# Redesigning an antibody Fv against a ribbon-helix-helix protein

The target is a ribbon-helix-helix domain-containing protein from Alphaproteobacteria.

Target sequence: MDQVAFDPTVRKRSVTIAGHRTSVSLEEPFWDALKDLAKARGQSVNDMVTEIDAGRSGNLSSAIRIKVLEAYREAPSYKESRRRVG

Starting Fv, with heavy (H:) and light (L:) chains each numbered sequentially: VH: EVQLLESGGGLVQPGGSLRLSCAASGFTFSDYLMSWVRQAPGKGLEWVSSIGSRGYFKYYADSVKGRFTISRDNSKNTLYLQMNSLRAEDTAVYYCARGADLDDDSPGIFEVWGQGTTVTVSS VL: QAVLTQPASLSASPGASASLTCTLRSGLSVGSYHIYWYQQKPGSPPQYLLRYKSDSDKQQGSGVPSRFSGSKDASANAGILLISGLQSEDEADYYCMIIHGTDFVFGGGTKLTVL

This is the structural model for those sequences.
């Protein structure tokens, strides 16, 4: 499993959903991961957040964290991540 | 000056392994998604693999899944491709290419390419 | 079924224009994609030319002359690279690319000959 420096500070970030500005509160690793996911799909962050918002049943920041977690668990790096033993 | 320099190519038998490296300079490496793109002799471009700017996410073409592993070391500004179980159809020039800037809403993609490193898989 | 289709070759005269097409397979709509274009000369890596989604959402590569431009033909489900004022140095292979899901998909390339 990759080692990542963790900043636990929750920061407000401005996003636009269908023409309406709102904010999300996310830790830097989750914000960076969201940006990576958007770019891997050729989307803006606003487009990806709009998709997540449309499908959510909870608050938006939690939905984003769940999306990031799901993407991380589905990635080949997570599924293939094992320490070489012996 | 923005540069990407690939290394690690060579001649290998089918079933063998190689590890490619790409040294980046002249830009903030950790801000970019990075990719490997290959080109077989006389053929077109084929995307191989991408890795997110922090290494959280890795993506592979179906043709290489389970055999190739992309990685990066942001402290060394270096991208890697571990290639295992090599096949004749993996013979190509392998390019390191700089993907999207993490902070750009509407980026160009693969705006910077290395000169490539040649992998030949032959029995 | 190939995701992107490009004609294998195209010829045009110096000073004329060339219109290079990149057709998406049925089931994909060209309007939904950014179309990325690359030029490659023999013995060299590809070079980024431009990206086009719409007239308000496009980007020219650094140092790429304005005679290179992008557009779309919705009725043909195709991205278009237009090269006007053709020069001999425009003779090259041209590739289109889209991001489909998480896959970066290239077309097969068009060899442009300037005669």
């Amino acid at each position: 499993m990759d080692q990542v420096a963790f900043d636990p500070t929750v920061r407000k970030r401005s996003v636009t959903i269908a023409g309406h500005r709102t904010s999300v509160s996310l830790e830097e690793p989750f914000w960076d991961a969201l940006k990576d996911l958007a770019k891997a799909r050729g989307q803006s962050v606003n487009d990806m957040v709009t998709e997540i918002d449309a499908g959510r049943s909870g608050n938006l920041s939690s939905a984003i964290r769940i999306k990031v977690l799901e993407a991380y668990r589905e990635a080949p790096s997570y599924k293939e991540s094992r320490r070489r033993v012996g | 000056e923005v540069q990407l320099l690939e290394s690690g190519g060579g001649l290998v038998q089918p079933g063998g392994s190689l590890r490619l490296s790409c040294a980046a300079s002249g830009f903030t490496f950790s801000d970019y998604l990075m990719s490997w793109v290959r080109q077989a002799p006389g053929k077109g471009l084929e995307w191989v693999s991408s890795i997110g700017s922090r290494g959280y996410f890795k993506y592979y073409a179906d043709s290489v899944k389970g055999r190739f592993t992309i990685s990066r070391d942001n402290s060394k500004n270096t991208l890697y491709l571990q290639m295992n179980s090599l096949r004749a159809e993996d013979t190509a020039v392998y390019y390191c290419a700089r993907g999207a800037d993490l902070d750009d809403d509407s980026p160009g993609i693969f705006e910077v390419w290395g000169q490539g490193t040649t992998v030949t898989v032959s029995s | 079924q190939a995701v992107l289709t490009q004609p294998a070759s195209l010829s045009a005269s110096p000073g004329a224009s060339a219109s290079l097409t990149c057709t998406l397979r049925s089931g994909l709509s060209v309007g939904s994609y950014h179309i990325y274009w690359y030029q490659q000369k023999p013995g060299s890596p590809p070079q980024y030319l431009l990206r086009y989604k719409s007239d308000s959402d496009k980007q020219q590569g650094s140092g790429v002359p304005s005679r290179f431009s992008g557009s779309k033909d919705a009725s043909a489900n195709a991205g278009i690279l237009l090269i006007s004022g053709l020069q001999s140095e425009d003779e090259a292979d041209y590739y289109c690319m889209i991001i489909h899901g998480t896959d970066f998909v290239f077309g097969g390339g068009t060899k442009l000959t300037v005669l």

Every structure and binding effect here is computed, not measured.

## CDR-H2 and the CDR3 loops

What does H:R54→I + H:F57→Y + H:Y59→F do to the starting design, our first reference?

The mutant is predicted to bind much worse. In the reference, H:R54 forms a salt bridge with target D32, H:F57 lies against target A33, D36, L37, A71 and Y72, and H:Y59 meets target A40. The mutant cannot be placed reliably, so the cause is unresolved.

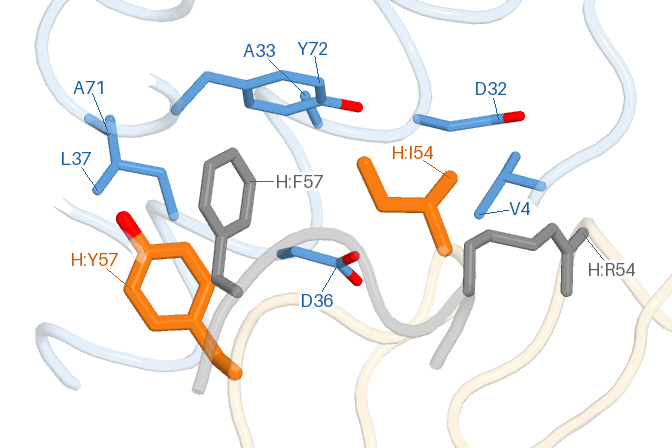
H:F57→Y and H:R54→I near target D32, L37 and Y72, with old side chains gray, new ones orange and target residues blue. Only one of the repeated predictions is pictured each time, with dashes for its possible hydrogen bonds; the description keeps to bonds found in a majority of the models.

How does H:F110→Q fare?

Predicted affinity decreases. Neither side chain contacts the target steadily, and H:S106 even gains a backbone hydrogen bond to target K39. The contacts do not explain the loss; perhaps phenylalanine supports the shape of CDR-H3.

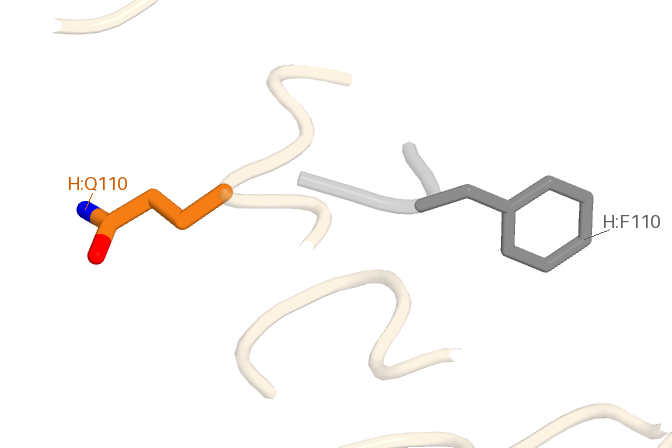
H:F110→Q, with the old binder superimposed on the new pose.

What follows from L:F104→W?

The modelled interface improves, and this mutant becomes the reference. Phenylalanine only grazes target A40, whereas tryptophan rests against it and hydrogen-bonds to its backbone. The larger ring and its NH donor probably account for the gain. H:L33 also reaches target K39, and H:Y56 reaches target D32.

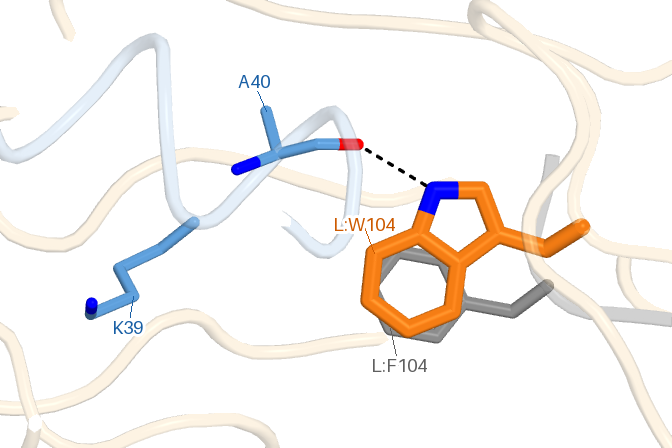
L:F104→W beside target K39 and A40.

What is the effect of H:L102→A + H:D103→P?

Predicted affinity decreases sharply. The replacements remove a leucine lying against target K35 and D36 and an aspartate paired with target K35. Lost packing, lost charge or proline's rigidity could each matter, but there is no dependable model of the complex to check.

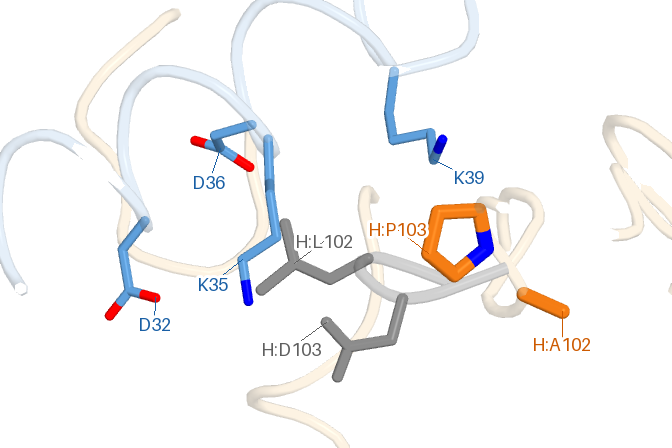
H:L102→A + H:D103→P, superimposed on the reference pose near target K35 and D36.

## Around the target's E28–R41 stretch

How does H:D31→K + L:G101→N compare?

It is predicted to bind better, and both replacements are kept. H:D31 has no stable partner, while lysine forms a salt bridge with target E28. L:101 only brushes target A40 and R41 in either form. Elsewhere, H:R54 gains target P29, H:L102 gains target D32, H:Y56 trades target D32 for Y72, and H:L33 leaves target K39. A positive charge plausibly suits this acidic patch, though neither replacement is tested alone.

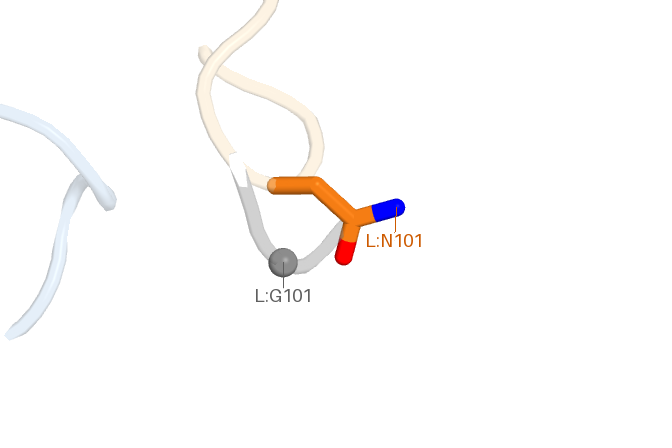
L:G101→N, with no target residue near enough to show.

What happens with H:R54→T + H:K58→I + L:N101→S?

The modelled interface deteriorates greatly. H:T54 hydrogen-bonds to target D36 but lacks arginine's salt bridge to target D32. H:I58 still touches target S77 but cannot pair with target E80 as lysine does, and H:K31 loses target E28. L:101 stays peripheral. The new hydrogen bonds seem a poor exchange for the charge pairs.

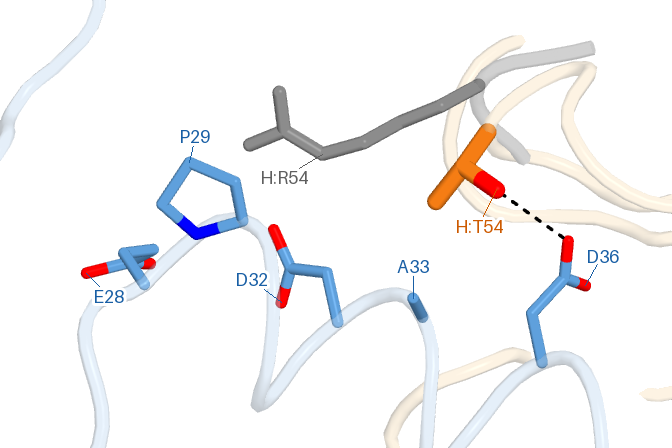
H:R54→T near target P29, D32 and D36.

What does H:G99→P + H:G108→E + H:E111→P do?

Predicted affinity increases, and all three enter the reference. Unlike glycine, H:P99 sits against target K39, while H:108 and H:111 make no lasting contact before or after. The binder shifts: H:L102 moves from target D32, K35 and D36 to Q43 and S44, and H:D103 hydrogen-bonds to the backbone of target V45. Fewer glycines and more prolines may stiffen CDR-H3 in this arrangement.

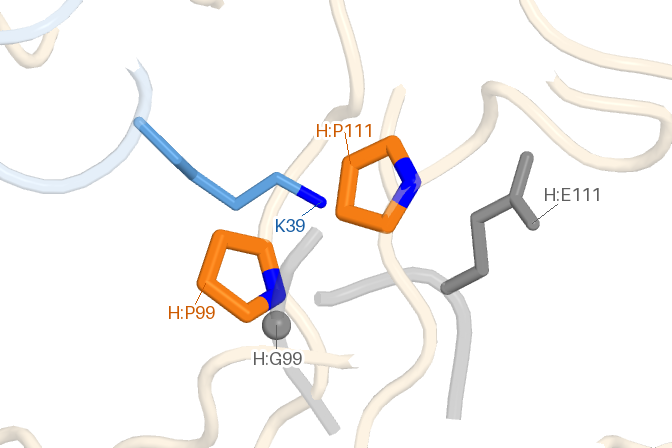
H:G99→P and H:E111→P, shown with target K39.

## Target A40 and the Y72–S77 region

Where does H:K58→N + H:Y59→Q lead?

This mutant is predicted to bind worse. H:N58 settles against target P76, which lysine only skims, but H:Q59 loses the tyrosine's contact with target A40. A broad ring probably covers that small nonpolar residue better than a flexible amide does.

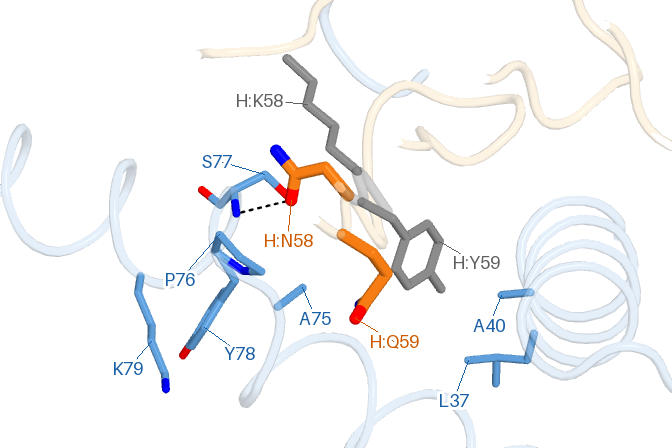
H:K58→N + H:Y59→Q near target A40 and P76.

What about H:Y56→T + H:P99→T + L:T102→A?

The result is a large decrease in predicted affinity. H:T56 keeps target Y72 and adds a backbone hydrogen bond to target S77, but H:T99 loses target K39, and L:102 remains marginal. As the binder moves, H:L102 abandons target Q43 and S44 and returns with H:D103 to target K35, while H:K31 loses target D32. Removing the proline may undo the CDR-H3 arrangement.

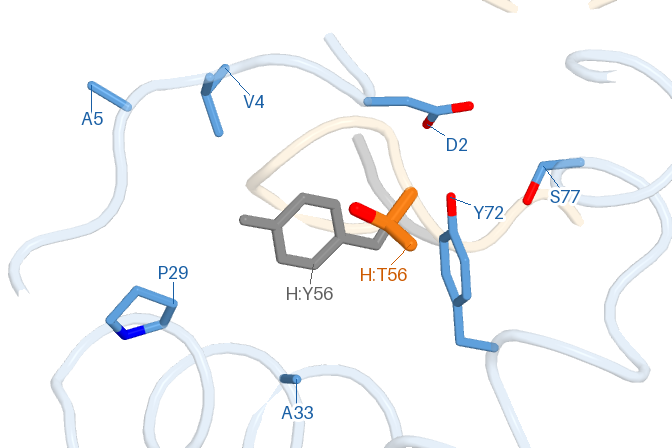
H:Y56→T near target V4, Y72 and S77.

How does H:K31→N + L:T102→M turn out?

The modelled interface deteriorates. Methionine lies more fully against target A40 and R41 than threonine does, and H:Y56 gains target P29. However, neutral H:N31 gives up the reference's salt bridges to target E28 and D32, which apparently outweigh the added packing.

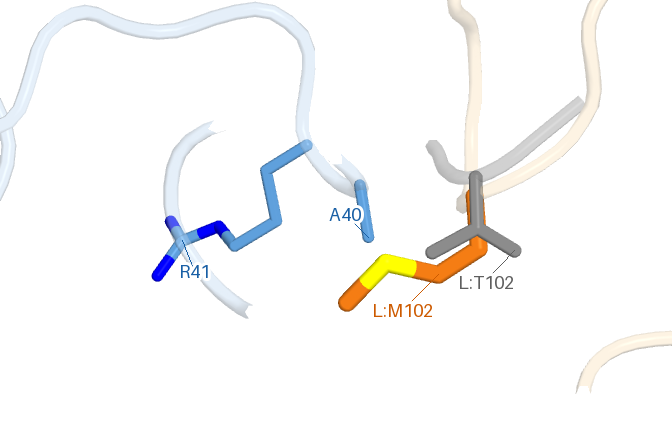
L:T102→M beside target A40 and R41.

## The heavy-chain loops and the CDR-L3 rim

What comes of H:Y32→D + H:R54→S + L:N101→E?

Predicted affinity is essentially unchanged, so the reference stays. H:S54 loses arginine's contact with target P29 and salt bridge to target D32, but H:D32 pairs with target K39, which tyrosine hardly reaches. H:D101 also pairs with target K35, H:Y56 hydrogen-bonds to the backbone of target Y72, and L:101 remains at the edge. Gains and losses seem to cancel.

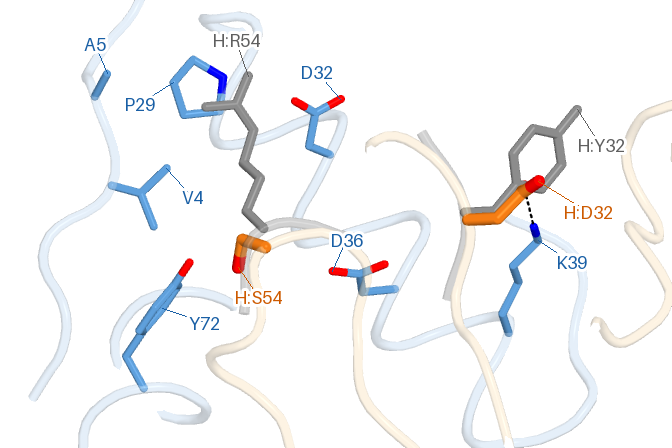
H:R54→S and H:Y32→D near target D32, D36 and K39.

How does the interface respond to H:G52→L + H:P99→D + L:T102→N?

In the model, it deteriorates. Faint contacts become firmer: H:L52 meets target D36 and A40, and L:N102 makes a backbone-to-backbone hydrogen bond with target A40. Yet H:D99 loses target K39 despite their opposite charges, the binder shifts, and H:K31 separates from target E28 and D32. Added bulk or the missing proline could drive that movement.

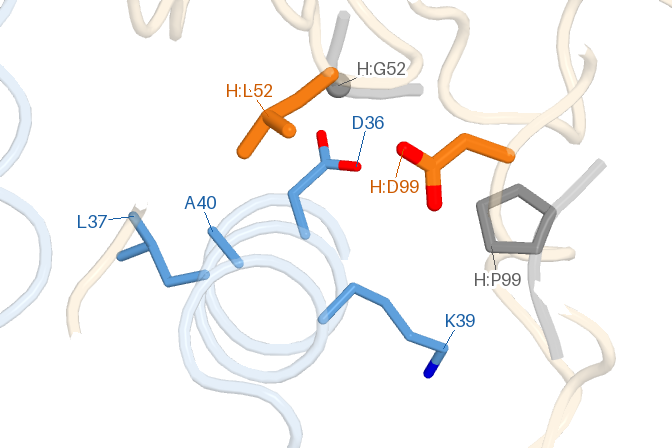
H:G52→L and H:P99→D near target D36, K39 and A40.

What does H:K31→R + H:D103→M bring?

The mutant is predicted to bind worse. Arginine keeps the positive charge but not the salt bridges to target E28 and D32, suggesting that geometry matters too. Methionine loses aspartate's packing against target V45 and hydrogen bond to its backbone. A new hydrogen bond from H:D104 to target N46 appears insufficient compensation.

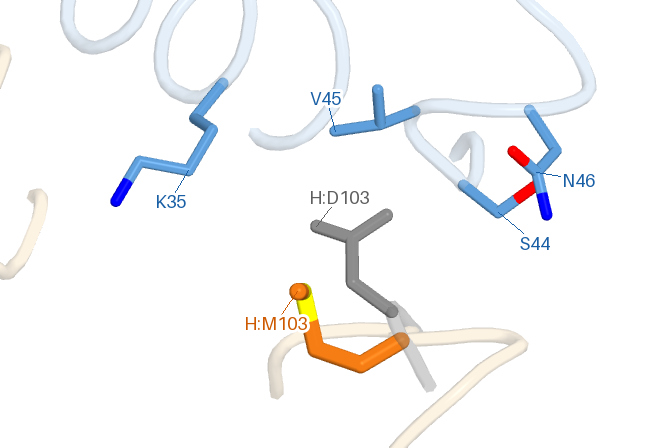
H:D103→M near target S44, V45 and N46.

And L:I99→V + L:N101→E?

The modelled interface holds about level, and the reference is retained. Valine covers target R41 and G42 as isoleucine does, so the smaller branched side chain seems sufficient. L:E101, like asparagine, only skirts target A40 and R41 and forms no salt bridge.

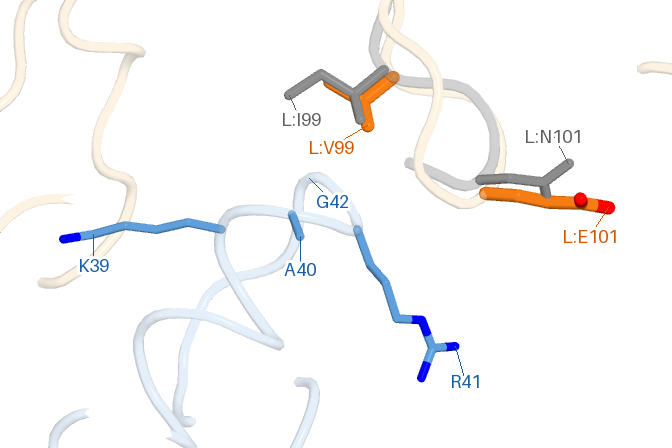
L:I99→V + L:N101→E near target A40, R41 and G42.

## The CDR-H2 aromatics and CDR-H1

What does the single replacement H:Y56→R do?

It decreases predicted affinity. Arginine retains target Y72, reaches target V4 and adds a backbone hydrogen bond to target S77. The cost seems to lie elsewhere: H:K31 trades its salt bridges to target E28 and D32 for a backbone hydrogen bond to target K39, and H:R54 leaves target P29.

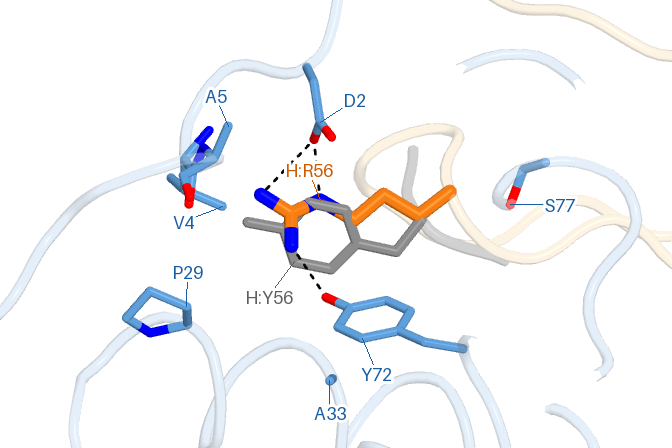
H:Y56→R among target V4, Y72 and S77.

How does H:F57→Y + L:N101→V perform?

It is predicted to bind far worse. Tyrosine keeps the ring's contacts with target A33, L37, A71 and Y72 and adds a hydrogen bond to the backbone of target V68, while L:101 stays marginal. These contacts do not account for the drop. Burying a hydroxyl in a nonpolar patch may be costly, which fits both mutants carrying H:Y57, though neither isolates it.

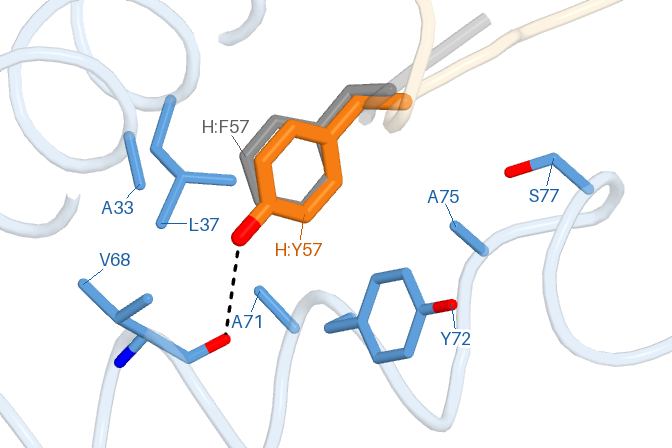
H:F57→Y among target A33, L37, V68, A71 and Y72.

What results from H:K31→H + H:L33→Q + H:Y59→I?

Predicted affinity decreases steeply. In the reference, H:K31 pairs with target E28 and D32, H:L33 lies against target K39 and A40, and H:Y59 covers target A40. Mostly neutral histidine, polar glutamine and smaller isoleucine could each weaken these contacts, but the mutant's placement is too uncertain to tell.

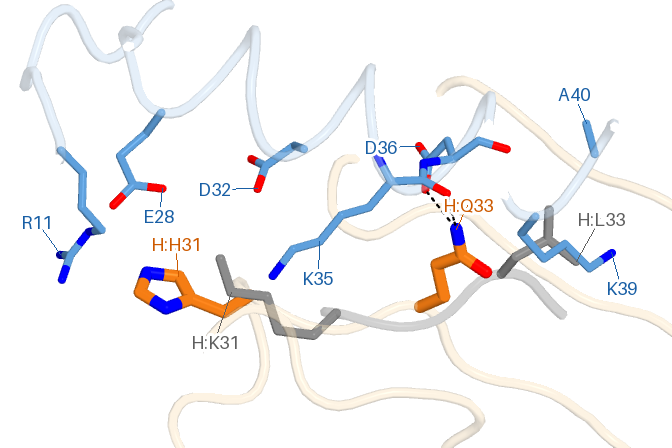
H:L33→Q and H:K31→H near target E28, D32, K39 and A40.

## The whole interface

The best design carries H:D31→K + H:G99→P + H:G108→E + H:E111→P + L:G101→N + L:F104→W. It is predicted to bind much better than the start, with moderate confidence in its modelled interface.

Final sequence: VH: EVQLLESGGGLVQPGGSLRLSCAASGFTFSKYLMSWVRQAPGKGLEWVSSIGSRGYFKYYADSVKGRFTISRDNSKNTLYLQMNSLRAEDTAVYYCARPADLDDDSPEIFPVWGQGTTVTVSS VL: QAVLTQPASLSASPGASASLTCTLRSGLSVGSYHIYWYQQKPGSPPQYLLRYKSDSDKQQGSGVPSRFSGSKDASANAGILLISGLQSEDEADYYCMIIHNTDWVFGGGTKLTVL

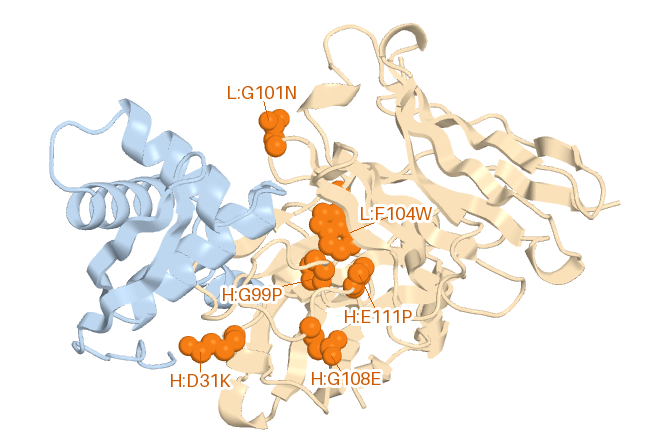
The final complex, with the target pale blue, the binder pale orange and side chains that differ from the start as orange spheres.

The predictions favor complementary charges along the target's helix: lysine at H:31 for target E28 and D32, arginine at H:54 for target D32, and aspartate at H:101 for target K39. Between them, H:S53 hydrogen-bonds to target D36. Losing H:R54 is tolerated only in a mutant that gains salt bridges elsewhere.

They also favor phenylalanine at H:57 against target A33, L37, A71 and Y72, and bulky nonpolar or aromatic residues around target A40, supplied by H:L33, H:Y59 and L:W104. Isoleucine or valine serves at L:99. The preferred CDR-H3 has proline at H:99, introduced together with H:E108 and H:P111, and places H:L102 and H:D103 along target Q43 to V45.

The predictions argue against replacing H:K31, H:Y59 or H:P99 and against adding a hydroxyl at H:57, although that evidence comes from combined replacements. H:F110→Q and H:Y56→R are each unfavorable alone. A new local contact is best judged alongside what it displaces elsewhere.